Fitting a nanobody to an activator of HSP90 ATPase

A strand glycine with its backbone open to hydrogen bonding marks one face of the target, an activator of HSP90 ATPase from Actinomycetes. Beside it lies a patch of nonpolar side chains bordered by charged ones.

The target sequence is MEISEETLVPADPDRTWRLVTDPQYVQQWYAFGGADIELVPGGAMLLRWDEHGAFPARVEAVDPGHRFAFRWLPEPGDLVEITLSAEDAGTLVRITESGALDDAATSAMAWRNSLSLLSELAQAQQR

The starting binder, a nanobody of 117 residues, is QLQLVESGGGLVQAGGSLRLSCTASGSAKWMGWFRQGPGKEREFVAVIKVRNGSTYYVDSVKGRFTISRDNAKNTLYLQMNSLKSEDTAVYYCAAFAVDDGSLTEYWGKGTRVTVSS

In silico complex, binder last:
Amino acid sequence: MEISEETLVPADPDRTWRLVTDPQYVQQWYAFGGADIELVPGGAMLLRWDEHGAFPARVEAVDPGHRFAFRWLPEPGDLVEITLSAEDAGTLVRITESGALDDAATSAMAWRNSLSLLSELAQAQQR
Amino acid sequence: QLQLVESGGGLVQAGGSLRLSCTASGSAKWMGWFRQGPGKEREFVAVIKVRNGSTYYVDSVKGRFTISRDNAKNTLYLQMNSLKSEDTAVYYCAAFAVDDGSLTEYWGKGTRVTVSS
């Protein structure tokens, strides 16, 4: 099963890439309890939410400025894929999650909410 | 191949304390404790980052449980104080280490903790 959500982020691809991959920004739109990300294929991730705990993941792919994918652990875990596409008014960010997806509608809504916060974060940093 | 051996589980009355130990055969990036209660899925309890000692806990155990590590003995600990019946579970030691260029998960067999009222 697969879900996909997207939004237009009002920043260029290089800035959007930093917002999506740098832990100091990731904690502002997604992993609110903080993040550790070794941004290389096979790299270690630890994403945190205060009420839920710490969730390990493995980086599956890194194409700077274009694509970042990771897989939740323990196995089997969902694959999350984030792609960036340059657009006239900013960067189109698309997030797909594939796997068991125990509650796809809830997961899709959570991604829409996170993407909305990402777009707000990009606006707050405009110059 | 990383091997993990837990010990220290047992029966304890509510309000009591227990210390779990986990001896590891090698190094990891993170080590932690997960638990599986009756009829529940395995859930996160605590993790420690091996490199810098930073610790993270699920909210329900903050202030009661302490994760720590003895680098010389390569041993992970979970000090559990003020135990509640909700803490009854099989506790699993986990390690997340880079093996052949990729982050790999390793698990112990678990140690049972029973908290009686």

Residues are numbered sequentially along each chain, not by an antibody scheme. All structures and effects on binding are computed, not measured. Each mutant is made from, and compared with, the best design so far, called the reference.

The first mutant is Ser102Asp, in the binder's third complementarity-determining loop (CDR3), where serine only grazes target Gly42 and Arg58. This mutant is predicted to bind far less strongly. No reliable bound arrangement emerges, so contacts cannot explain the loss, though the nearby arginine might have seemed a natural partner for aspartate.

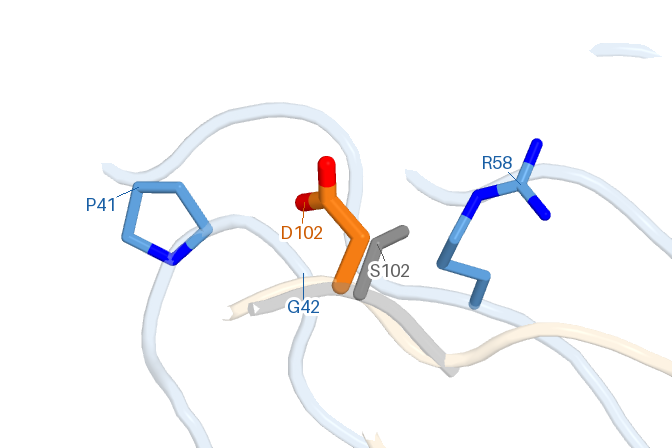
Ser102Asp near target Pro41, Gly42 and Arg58, with the old side chain gray, the new one orange and target residues blue. These views use one predicted model apiece and draw its polar contacts as dashes; a bond that most other predictions lack is treated as absent in the text.

Leu103His changes the next residue. The leucine pairs its backbone with that of target Gly42, makes another backbone hydrogen bond to Arg58, and rests against Ala44, Arg58 and Leu73. With Leu103His, predicted binding weakens sharply, and the binder finds no convincing placement. A polar ring presumably suits this largely nonpolar niche poorly.

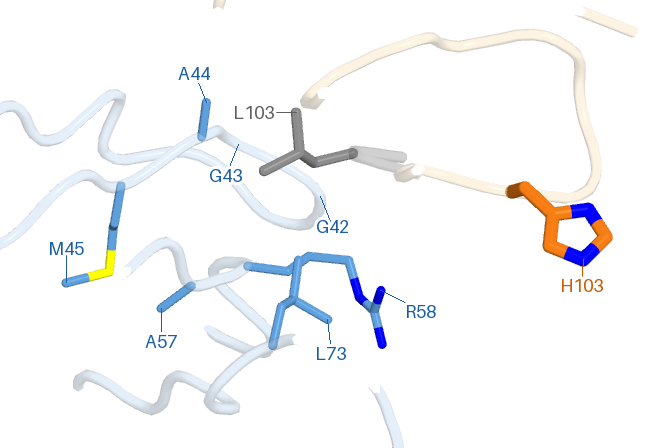
Leu103His overlaid on the reference, near target Gly42, Ala44, Arg58 and Leu73.

Trp30Tyr alters a CDR1 residue that covers target Ala44, Met45, Leu46 and Pro56. By the model's reckoning, the mutant is a stronger binder, and it becomes the reference. Tyrosine keeps the first three contacts but gives up Pro56, while binder Lys29 leaves target Ala44. The smaller ring may sit more comfortably on the strand, although the contacts alone do not explain the gain.

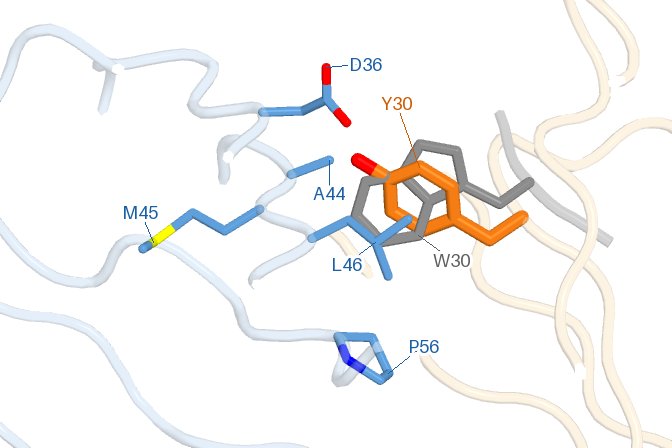
Trp30Tyr with target Ala44, Met45, Leu46 and Pro56.

Val47Tyr+Leu103Asp replaces a valine at the edge of CDR2, which brushes target Leu46 and Ala54, along with the leucine lying against target Ala44 and Arg58. Modelled binding after these changes is much worse than that of the reference. The complex is too uncertain to read. Putting a carboxylate in leucine's place is plausibly costly, but the bulkier tyrosine may also contribute.

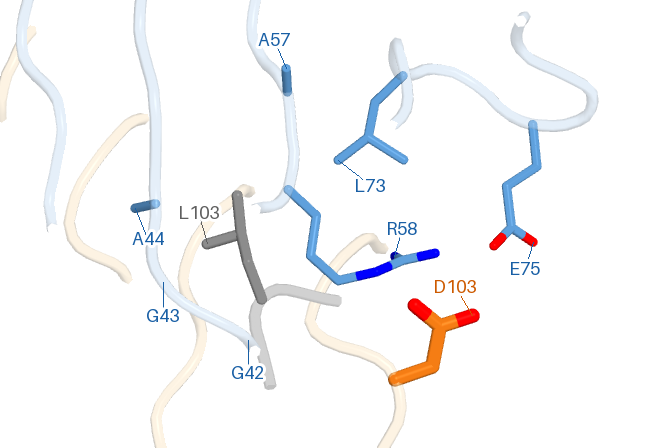
Leu103Asp overlaid on the reference, near target Ala44, Arg58, Leu73 and Glu75.

Tyr30Ile removes the ring that lies across target Ala44, Met45 and Leu46. The change is predicted to be roughly neutral for affinity, and the reference keeps tyrosine. Isoleucine holds only Leu46, while binder Lys49 now presses against target Asp36. An aromatic ring therefore seems dispensable here, perhaps because the nonpolar contact with Leu46 survives.

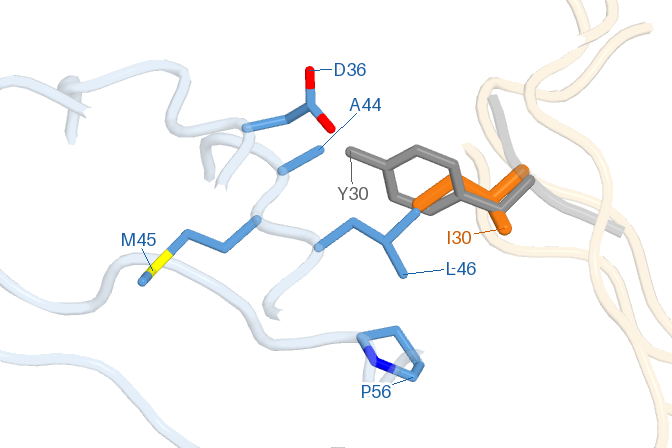
Tyr30Ile with target Asp36, Ala44, Met45 and Leu46.

Tyr30Leu+Ser102Glu changes the same tyrosine together with the serine that skims target Gly42 and Arg58. The computed result is a large loss relative to the reference, with no dependable docking. Since isoleucine is tolerated at 30 and aspartate is not at 102, suspicion falls on the glutamate, but neither change is tested alone.

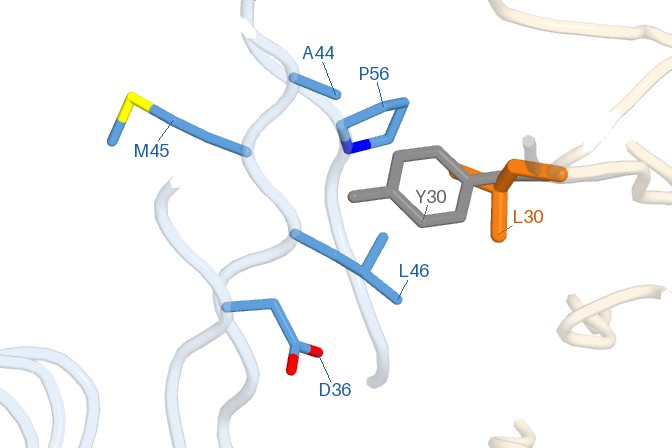
Tyr30Leu overlaid on the reference, near target Ala44, Met45 and Leu46.

Asn52Asp puts a negative charge in CDR2, at a residue with no lasting target contact. This mutant is predicted to bind more strongly, and it is the new reference. Aspartate makes no lasting contact either, so the interface offers no direct explanation. An effect on loop shape or longer-range electrostatics is possible.

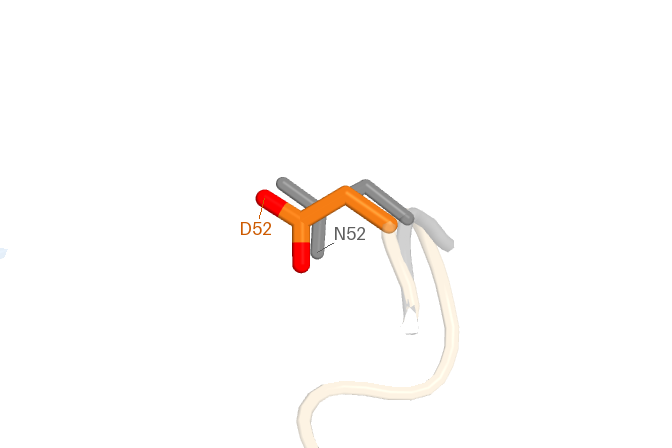
Asn52Asp, with no target residue close enough to be drawn.

Ser102Arg brings a long, positive side chain to the site where serine lightly meets target Gly42 and Arg58. With this change, predicted binding weakens greatly. Arginine lies against both residues and forms a salt bridge with target Glu60, but its charge sits close to that of Arg58, and binder Leu103 loses touch with target Leu73. Because both charges fare badly at 102, the likely common problem is a larger, charged group disturbing the loop beside Leu103.

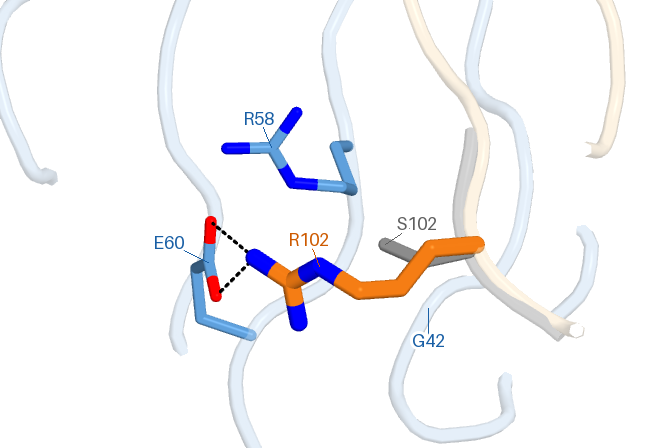
Ser102Arg with target Gly42, Arg58 and Glu60.

Tyr30Trp+Leu103Met restores tryptophan over target Ala44, Met45 and Leu46 and replaces the leucine touching target Ala44, Arg58 and Leu73. The model rates this a far weaker binder than the reference. Tryptophan matches tyrosine's contacts, and methionine keeps both backbone hydrogen bonds but misses Leu73. Binder Lys49 also draws away from target Leu46 and Arg48, and binder Tyr56 from target Ala54. Undoing the earlier gain at 30 probably costs something, and flexible methionine may add to the loss.

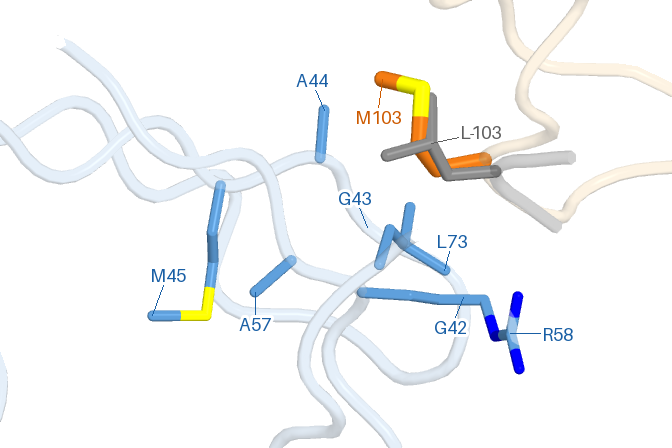
Leu103Met with target Gly42, Ala44, Arg58 and Leu73.

Tyr56Leu falls at the far end of CDR2, where tyrosine leans on target Leu46, Arg48 and Ala54. Expected binding after the change is much worse than that of the reference, and the binder cannot be placed with confidence. A broad ring with a polar tip may span this mix of nonpolar groups and arginine in a way leucine cannot.

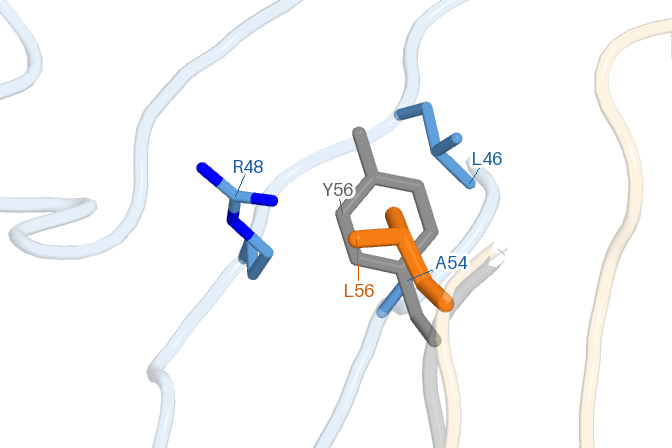
Tyr56Leu with target Leu46, Arg48 and Ala54.

Leu103Gln+Glu105Ser changes two CDR3 residues. The leucine sits among target Ala44, Arg58 and Leu73, while the glutamate touches target Pro74 and Glu75, hydrogen bonding to the latter's backbone despite their like charges. The pair is predicted to reduce affinity severely, and no trustworthy complex results. Any relief of repulsion seems outweighed by a polar group at 103, a lost bond at 105, or both.

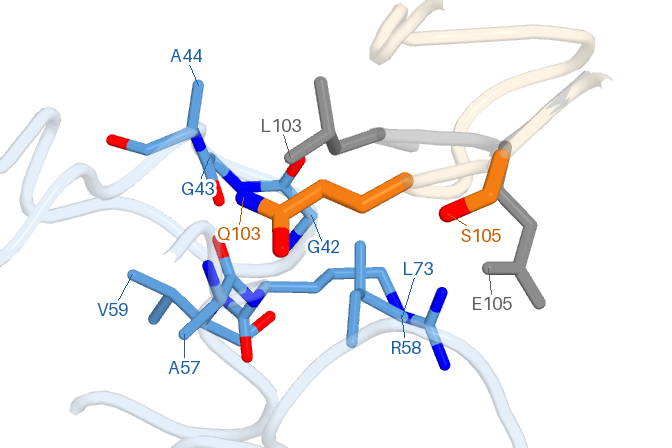
Leu103Gln+Glu105Ser overlaid on the reference, near target Gly42, Ala44, Arg58 and Leu73.

Gly53Asp+Glu105Asp replaces a CDR2 glycine that has no persistent target contact and shortens the glutamate beside target Pro74 and Glu75. The computed result is a gain in binding, and both changes enter the reference. Binder Asp53 likewise has no steady partner. Asp105 keeps the Pro74 contact and the hydrogen bond, and no longer presses against Glu75, though their charges remain close. The shorter acid may fit better, but the credit cannot be assigned to either change.

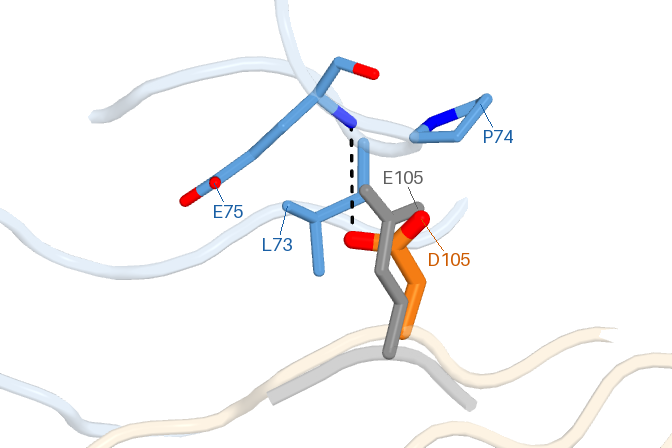
Glu105Asp with target Leu73, Pro74 and Glu75.

Leu103Ser puts a small hydroxyl side chain where leucine meets target Ala44, Arg58 and Leu73. The mutant is expected to bind much less strongly, and its position on the target is unresolved. Serine could in principle make the same backbone hydrogen bonds, which suggests that they need the support of nonpolar packing.

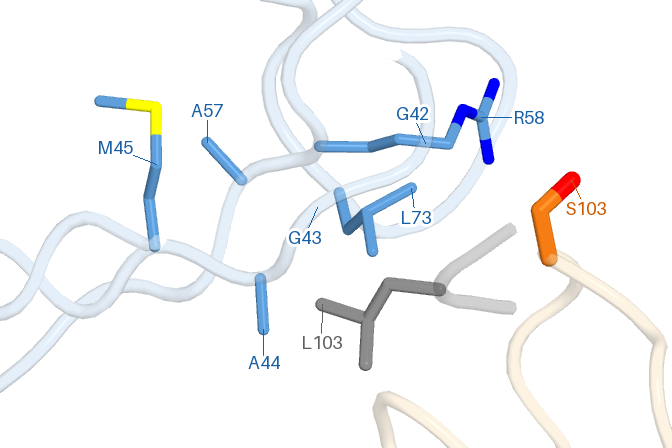
Leu103Ser overlaid on the reference, near target Gly42, Ala44, Arg58 and Leu73.

Ser102Ala+Leu103Phe trims the serine near target Gly42 and Arg58 and sets an aromatic ring in the neighboring leucine's niche. With these changes, modelled binding weakens. The binder docks differently, with Phe103 against the target's Tyr30, Trp49, Ala110 and Trp111, a backbone hydrogen bond to that Trp49, and Ala102 just reaching target Ala110. Phenylalanine may be too large for the original niche, although alanine's part is not isolated.

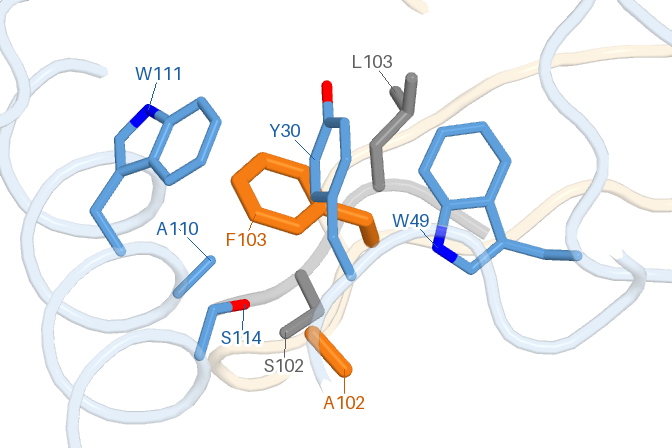
Ser102Ala+Leu103Phe with the reference binder overlaid, near target Tyr30, Trp49, Ala110 and Trp111.

Leu103Ile moves the branch point of the side chain held by target Ala44, Arg58 and Leu73. By the model's reckoning, this is a weaker binder than the reference. Isoleucine retains both backbone hydrogen bonds and the Ala44 and Arg58 contacts, but trades Leu73 for Gly43. Binder Tyr30, Phe44 and Tyr56 lose target Met45, Phe55 and Leu46, respectively. Branching nearer the backbone may shift the binder enough to loosen distant contacts.

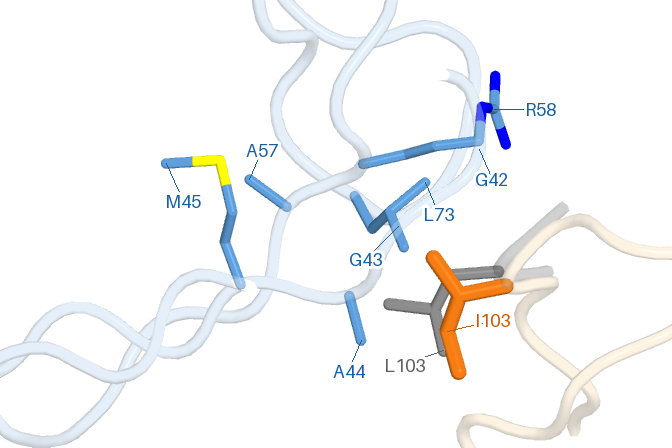
Leu103Ile with target Gly42, Gly43, Ala44, Arg58 and Leu73.

The best design overall carries Trp30Tyr+Asn52Asp+Gly53Asp+Glu105Asp. It is predicted to bind far better than the start, with moderate confidence in the modelled interface.

Its sequence is QLQLVESGGGLVQAGGSLRLSCTASGSAKYMGWFRQGPGKEREFVAVIKVRDDSTYYVDSVKGRFTISRDNAKNTLYLQMNSLKSEDTAVYYCAAFAVDDGSLTDYWGKGTRVTVSS

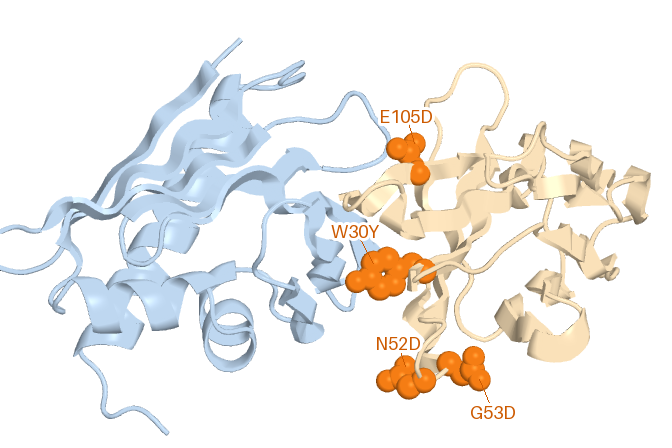
The whole final complex, with the target pale blue, the binder pale orange and side chains that differ from the start as orange spheres.

The predictions favor a binder anchored by leucine at 103, with its backbone bonded to target Gly42 and Arg58 and its side chain reaching Ala44 and Leu73. They favor tyrosine at 56 over target Leu46, Arg48 and Ala54, and tyrosine or isoleucine at 30 against target Leu46. Aspartate is preferred at 52, and at 53 and 105 as a pair. Binder Phe44, Phe96 and Trp107 add nonpolar contacts, and Lys29 and Lys49 form salt bridges with target Glu38 and Asp36, though none of these five is tested.

The predictions argue against a charged residue in place of serine at 102, leucine in place of the ring at 56, and polar side chains at 103, where even leucine's isomer appears to fit less well.